Target, a glyoxalase from Rathayibacter: MAVDSIFVNLPVTDLGRSTAFYTALGWSVNPLFSNEDAACIVASEHVYAMLLVHPFFSTFTSKTIIDAKDEVQALFALSVGSREEVDQLLKRGLEAGGAEPVPVQDLGFMYSRDLEDPDGHIWEFLHMDPAAAEAGPPAS

Starting nanobody (VHH), numbered sequentially along the chain: QLQLVESGGGLVQAGGSMRLSCAASGSISTSNMGWHRQAPGKQRELVAAIGLYILTYDDSVKGRFTISRDNTKNTVYLQMNSLKVEDTAVYYCARWRIHDNEVDYWGQGTQVTVSS

Predicted starting complex, target first:
């Protein structure tokens, strides 16, 4: 059976701060599945971020939680419907106290910008040109 | 299509205990499951929910009711202790979508009657 949804579990040091950041992006909070230790952030019908305070996150693993300001676990890439939506997400994220750690990438067939959240976790928002995506990247 | 079948309801004296079961026709290991109840003349209300990481209880049942899940049996349980007459209701097993909190599957319900 096909995979249905993704829940990206992100360790956070300040649940209120991180919740405010993600709601400023235009994502919503599901209060039924949120409490003092966790917030369920809805990015879309099938894409979720679970913000977990470190003590609660540690109940699910014996591994050390990284300091995402200095270390990276993964980059999370999300496709969106237009270049304008990429720019709007970055605008909202930067106004909410995020950072843009790398320059914009405009490869013609793909437009992407990276957004760093308050804990250092990185989302890459990208748009693929449908015609260019079918043809693939140009030969160099 | 997911089917949910409740069992375990019946008549119990106040102060007693009862365990409800909800058997699912498919895997529920990553599903958001819960119990609602509806007393006569009242709206259906959330009792308890179990997601991947979070347990949620209505304030009126905290400390008395426990929700749990056995993924190997595709079954959700509601252990009800220290039952009160006001717990009398039809109890429904439910699964819902997280993004909008809509219930997409309901069970048929099981009656719980708490006598004084």
């Amino acid at each position: 059976m096909a995979v249905d949804s993704i829940f990206v579990n992100l360790p956070v040091t300040d649940l209120g701060r991180s919740t405010a950041f993600y709601t400023a992006l235009g994502w919503s909070v599901n209060p039924l599945f949120s409490n003092e230790d966790a917030a369920c952030i809805v990015a879309s019908e099938h894409v979720y971020a679970m913000l977990l305070v470190h003590p609660f996150f540690s109940t699910f693993t014996s591994k050390t939680i990284i300091d995402a300001k200095d270390e990276v676990q993964a980059l999370f890439a999300l496709s969106v419907g237009s270049r304008e939506e990429v720019d709007q997400l970055l605008k909202r994220g930067l106004e909410a106290g995020g950072a843009e750690p790398v320059p914009v990438q405009d490869l013609g067939f793909m437009y992407s910008r990276d957004l760093e959240d308050p804990d250092g976790h990185i989302w890459e928002f990208l748009h693929m040109d449908p015609a260019a995506a079918e043809a693939g990247p140009p030969a160099s | 299509q997911l089917q949910l079948v409740e069992s375990g309801g019946g008549l119990v004296q106040a102060g007693g205990s009862m365990r409800l079961s909800c058997a699912a026709s498919g895997s529920i290991s990553t599903s958001n499951m819960g119990w609602h109840r509806q007393a006569p003349g009242k709206q259906r209300e959330l009792v308890a929910a179990i997601g991947l990481y979070i347990l949620t209880y209505d304030d009126s049942v905290k400390g008395r009711f426990t929700i749990s899940r056995d993924n190997t049996k595709n079954t959700v349980y509601l252990q009800m202790n220290s039952l009160k007459v006001e717990d009398t209701a039809v109890y429904y097993c439910a699964r819902w979508r997280i993004h909008d909190n809509e219930v997409d599957y309901w069970g048929q319900g099981t009656q719980v009657t708490v006598s004084s």

The structures and binding outcomes below are all computed predictions, with no experimental measurements behind them.

## Trial 1: G51L+H99T

The predicted outcome of G51L+H99T was a large gain in binding over the starting design. In the binder's CDR2, G51 had only grazed target F33, whereas leucine packed against both F7 and F33. In CDR3, threonine kept the histidine's contact with target E45, gave up the packing and backbone hydrogen bond to Y48, and reached V42. Filling the space beside two aromatic rings plausibly helped, though neither substitution was tested alone. This variant became the parent sequence.

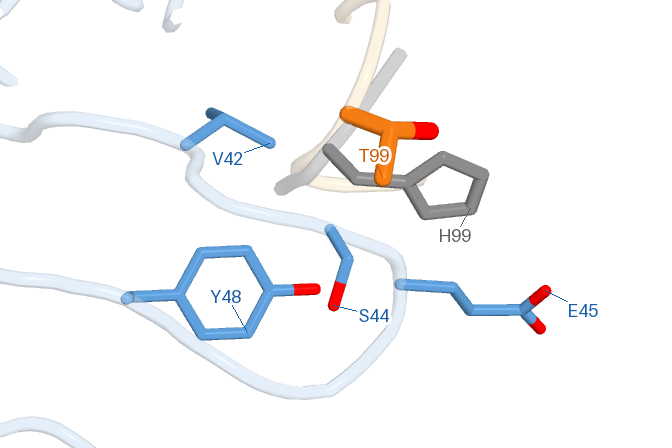
H99T beside target V42, E45 and Y48, with the old side chain in gray, the new one in orange and target residues in blue. In every panel, a dashed line is a polar contact in that particular model; the text counts only contacts that most of the models share.

## Trial 2: N101V

Predicted affinity for N101V was severely compromised. In CDR3, N101 had hydrogen-bonded to target N30 and rested against L32. Valine kept the L32 contact but had no polar group for the bond, a likely reason for the loss. Elsewhere, binder A49 left target F33, and binder T99 gained target Y48. The parent sequence was retained.

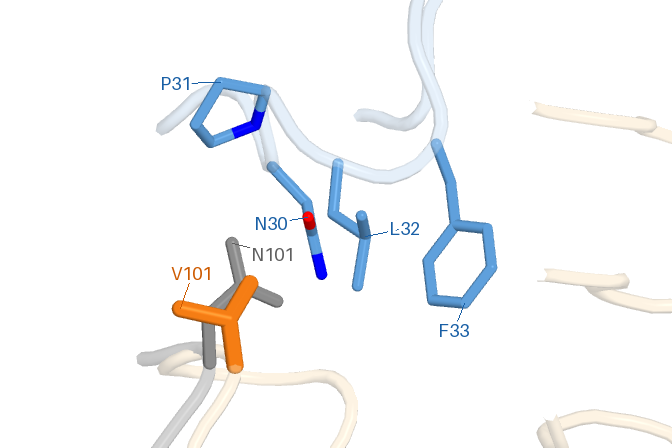
N101V with target N30, P31, L32 and F33.

## Trial 3: Y53F+I54F+N101D

With Y53F+I54F+N101D, the modeled complex seemed far more loosely bound, and the variant was dropped. In the parent sequence, Y53 and N101 had hydrogen-bonded to target N9 and N30 respectively, while I54 lay against target F33, M50 and F56. Phenylalanine lacks the tyrosine hydroxyl, but the variant could not be placed reliably, so the cause stayed unresolved.

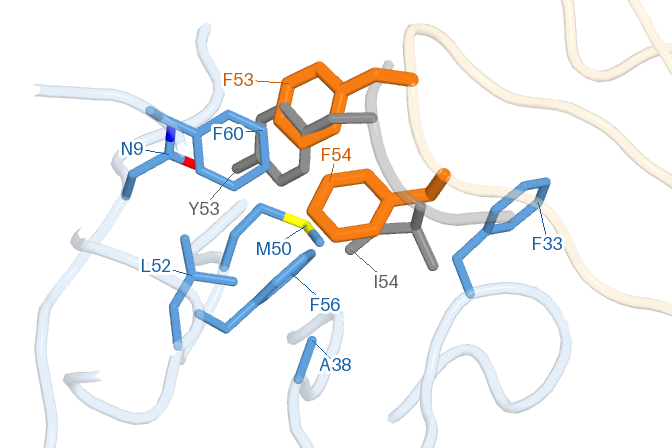
Y53F+I54F with target N9, F33, M50, F56 and F60.

## Trial 4: N32A

The N32A form was predicted to perform better against the target than the parent sequence. The CDR1 asparagine had made no stable contact, whereas alanine packed against target F33. A small nonpolar group probably suited that ring better than an amide did. N32A was carried forward.

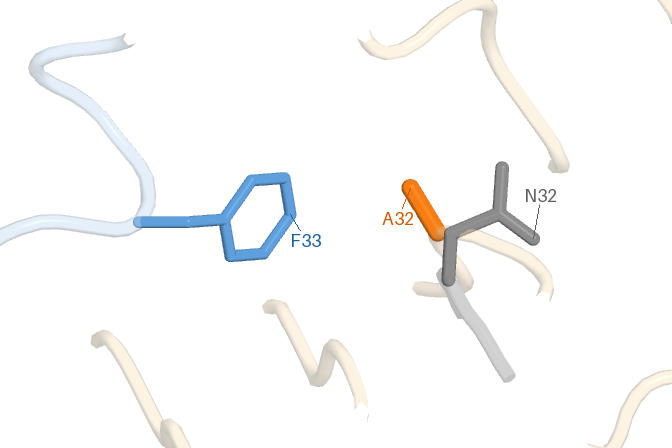
N32A beside target F33.

## Trial 5: L51N+Y53I+I54L

Modeling suggested that L51N+Y53I+I54L greatly loosened binding, so the parent sequence stood. The original CDR2 residues had covered a hydrophobic target surface including F7, F33, M50 and F60, with a hydrogen bond to N9. Added polarity at 51 and removal of the tyrosine could both have hurt, but no dependable binding geometry emerged to show it.

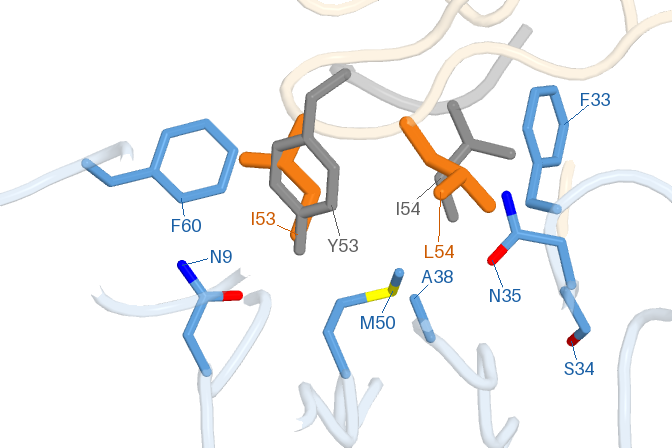
Y53I+I54L with target N9, F33, A38, M50 and F60.

## Trial 6: L51I

L51I resulted in a large loss of predicted binding and was not kept. Isoleucine still met target F33 but no longer reached F7, and binder Y53 lost target M50. Since the two isomers are similarly hydrophobic, shape was the likely issue: isoleucine branches closer to the backbone.

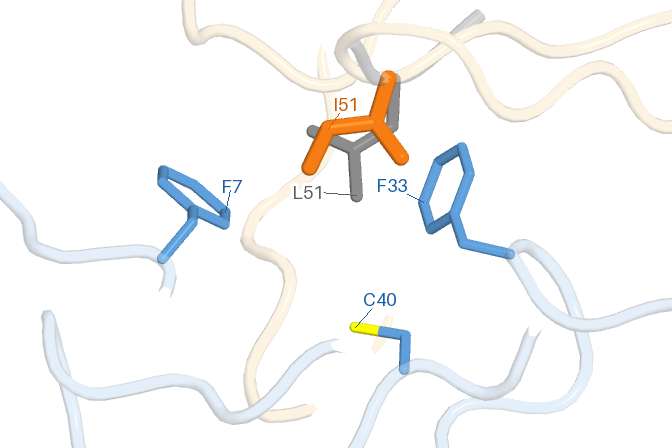
L51I with target F7, F33 and C40.

## Trial 7: I50Y+L51Q+N101V

Computed affinity for I50Y+L51Q+N101V fell sharply, and the parent sequence stayed. Binder I50 had only brushed target F33, L51 had packed against target F7 and F33, and N101 had bonded to target N30. The variant's placement was too uncertain to assign new contacts. N101V had already been costly alone, but its share here could not be separated.

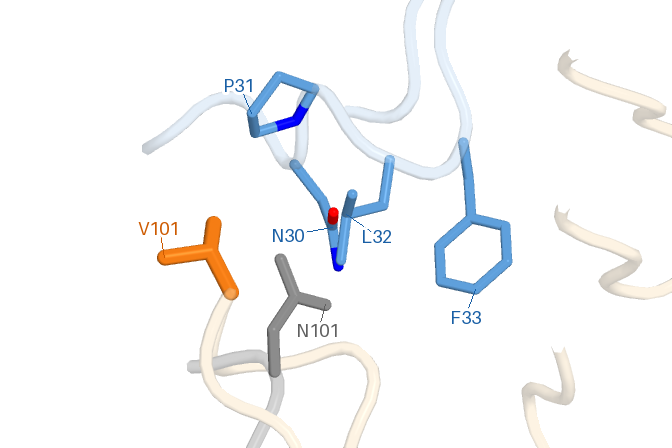
The N101V substitution near target N30, P31, L32 and F33.

## Trial 8: I98V

The I98V form performed on a par with the parent sequence in the predictions. The shorter CDR3 side chain lost target F7 but kept the packing against Y48 and the backbone hydrogen bond to N30. Reaching F7 from this position therefore appeared dispensable. I98 was retained.

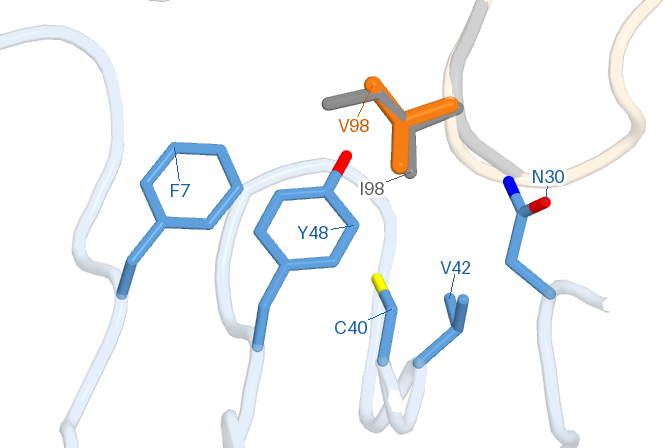
I98V with target F7, N30 and Y48.

## Trial 9: I98L+T99K+N101V

The modeled complex suggested much looser binding for I98L+T99K+N101V, which was set aside. Leucine preserved the contacts at 98 and added target F33. Lysine, however, only skimmed target V42, where threonine had packed against V42 and E45. Valine traded the bond to target N30 and the L32 contact for P31, and binder Y53 lost target M50. The missing N30 bond was again one suspect among several.

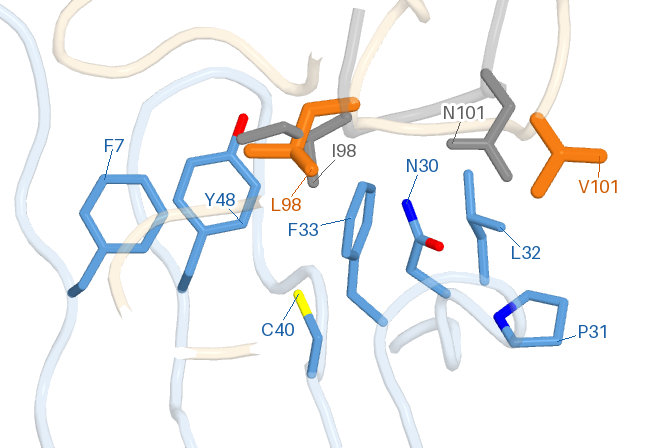
I98L+N101V with target F7, N30, P31, F33 and Y48.

## Trial 10: I54Y+N101L

The computed outcome of I54Y+N101L was a large loss of binding. Binder position 54 moved from target F33 and A38 to M50, L52 and F56, and hydrogen-bonded to N9. Binder Y53 lost those same three packing partners, suggesting that the tyrosines competed for one site. L101 touched target N30 and P31 without a hydrogen bond. Neither substitution was kept.

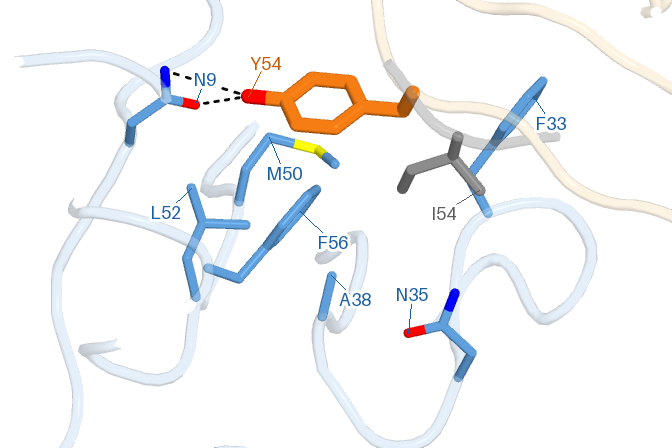
I54Y with target N9, F33, A38, M50, L52 and F56.

## Trial 11: I98H

Predicted affinity for I98H was heavily compromised, and isoleucine stayed. Histidine packed against target E45 and Y48, hydrogen-bonding to Y48 and the E45 backbone. It gave up target F7 and the backbone bond to N30, while binder N101 lost target L32. Since valine had shed F7 harmlessly, disruption around N30 and L32 was the likelier cause.

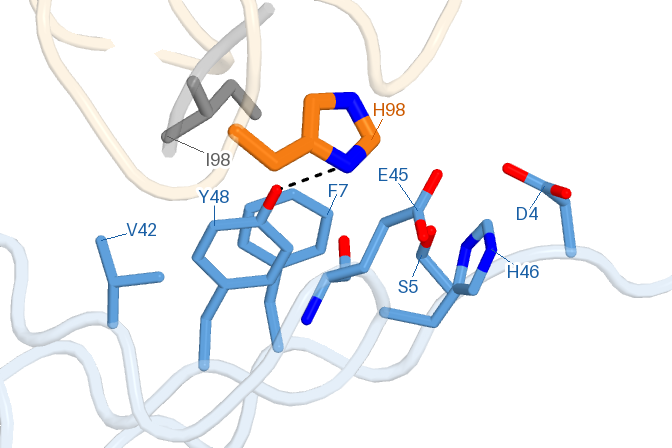
I98H with target F7, E45 and Y48.

## Trial 12: T99E

The T99E form was predicted to bind about as well as the parent sequence and was not adopted. Glutamate kept the contact with target V42 but, in place of packing against E45, brought a like charge near it. Any repulsion appeared tolerable, for reasons the contacts did not reveal.

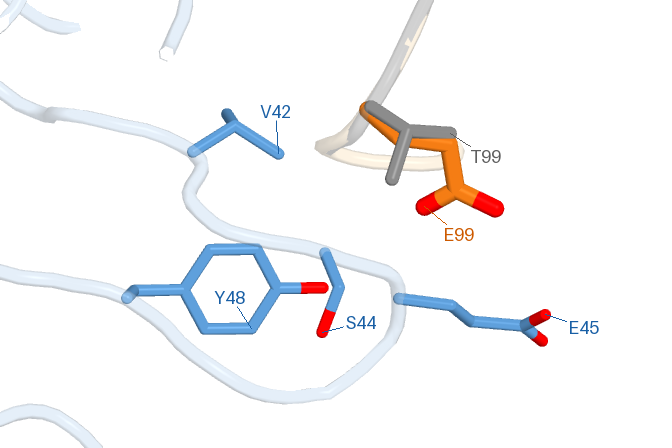
T99E with target V42, S44, E45 and Y48.

## Trial 13: I54M+T56H+W96M

The modeled complex suggested that I54M+T56H+W96M greatly tightened binding. M54 kept target F33 and A38 and added S34, perhaps because its flexible chain could follow that loop. H56 stayed against target L32 but lost threonine's hydrogen bond to its backbone. In CDR3, M96 scarcely reached target L32, where tryptophan had covered L32 and F33. These contacts did not readily explain the gain, and no single substitution could be credited. All three entered the parent sequence.

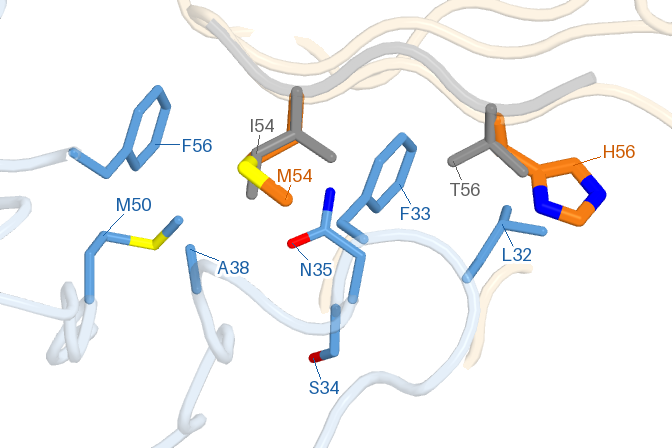
I54M+T56H with target L32, F33, S34 and A38.

## Trial 14: H56M

H56M produced no real change in predicted binding. Methionine lay against target L32 as histidine had, and binder M96 now packed there too. Either side chain seemed adequate for covering this leucine. H56 was retained.

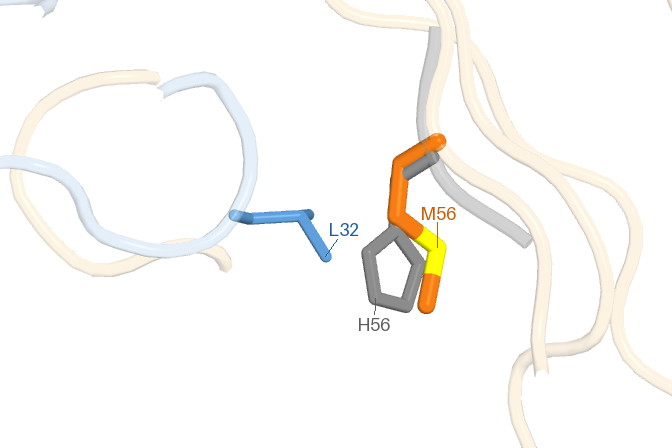
H56M beside target L32.

## Trial 15: Y53G

Computed affinity for Y53G was compromised. Tyrosine had hydrogen-bonded to target N9 and packed against M50, L52, F56 and F60, while glycine held no lasting contact. Uncovering this largely hydrophobic patch probably accounted for the loss. Y53 stayed.

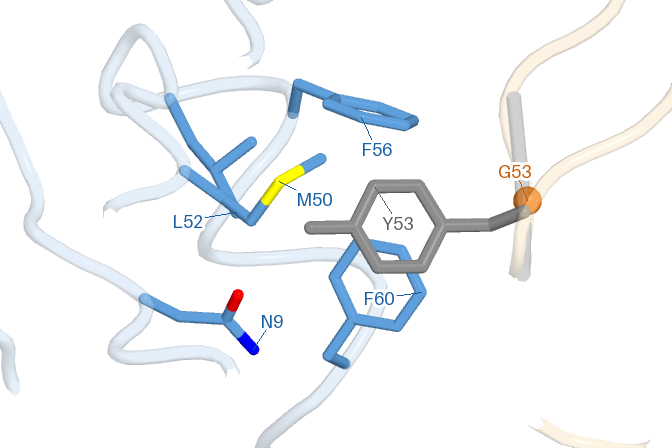
Y53G with target N9, M50, L52, F56 and F60.

## Trial 16: L51Y+Y53D

The L51Y+Y53D form was predicted to perform far worse than the parent sequence and was discarded. Y51 kept target F7 and F33 and added M50, but D53 retained only target F56. Neighboring contacts also rearranged, with binder L52, M54 and T99 losing target F7, S34 and V42 respectively, despite some gains. A charge beside a hydrophobic patch, crowding at 51, or both may have been responsible.

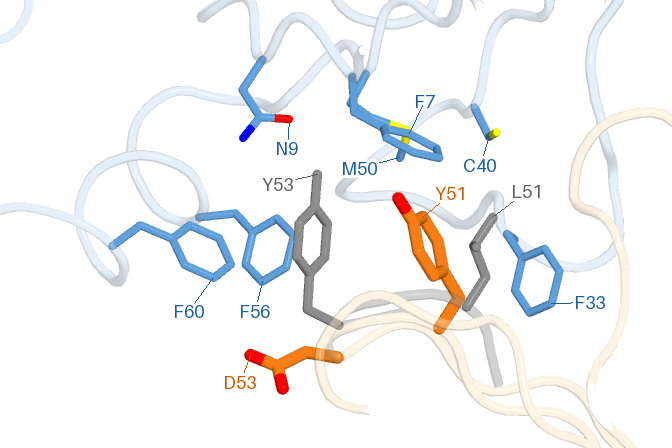
L51Y+Y53D with target F7, N9, F33, M50 and F56.

## Trial 17: L51V

Modeling suggested that L51V loosened binding, and leucine was kept. Valine still touched target F7 and F33, so the contact partners alone did not explain the result. Its shorter, beta-branched side chain may have filled the space less snugly.

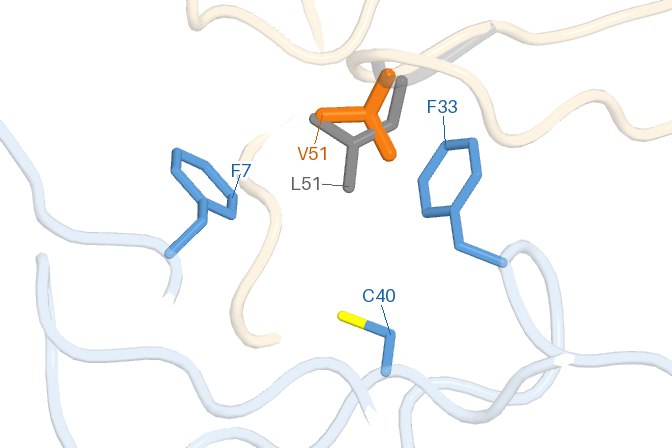
L51V with target F7, F33 and C40.

## Trial 18: T30I+L52V+H56D

The predicted outcome of T30I+L52V+H56D was a loss of binding. In CDR1, I30 kept target F7 and added S5. Binder V52 and D56 preserved contacts with target F7 and L32 respectively, but binder M54 lost target S34. A carboxylate against leucine was one possible cost, although it was not tested alone. The parent sequence was unchanged.

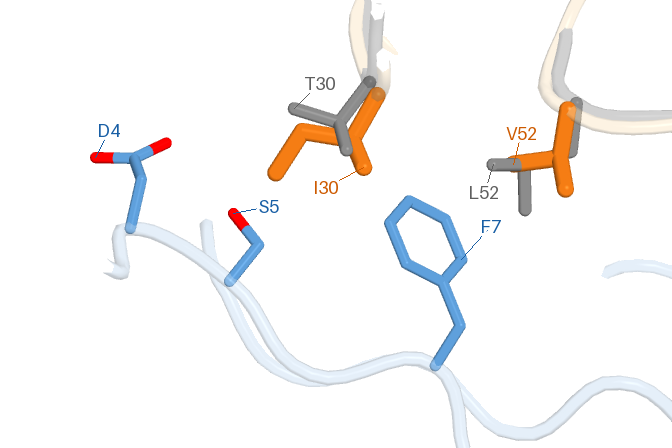
T30I+L52V with target D4, S5 and F7.

## Final design

The best design overall carried N32A+G51L+I54M+T56H+W96M+H99T. It was predicted to bind far better than the start, with a confidently modeled interface.

Final sequence: QLQLVESGGGLVQAGGSMRLSCAASGSISTSAMGWHRQAPGKQRELVAAILLYMLHYDDSVKGRFTISRDNTKNTVYLQMNSLKVEDTAVYYCARMRITDNEVDYWGQGTQVTVSS

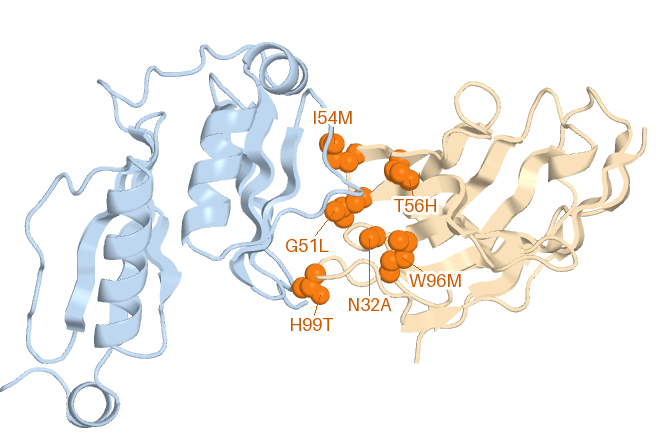
The whole final complex, with the target in pale blue, the binder in pale orange and side chains that differ from the start as orange spheres.

The predictions favored nonpolar coverage of target F7 and F33, with alanine at binder position 32 and leucine, in preference to isoleucine or valine, at 51. They favored tyrosine at 53, bonding to target N9 while covering M50, L52, F56 and F60. Binder M54, H56 and M96 were favored as a set beside the target loop from L32 to S34, with methionine also tolerated at 56.

In CDR3, the predictions favored two hydrogen bonds to target N30, one from binder N101 and one from the backbone of isoleucine or valine at 98. Position 99 accepted threonine or glutamate. They argued against glycine at 53, histidine at 98 and aliphatic residues at 101. On the weaker evidence of combined substitutions, they also disfavored polar or aromatic residues at 51, aromatics at 54, and aspartate at 53 or 56.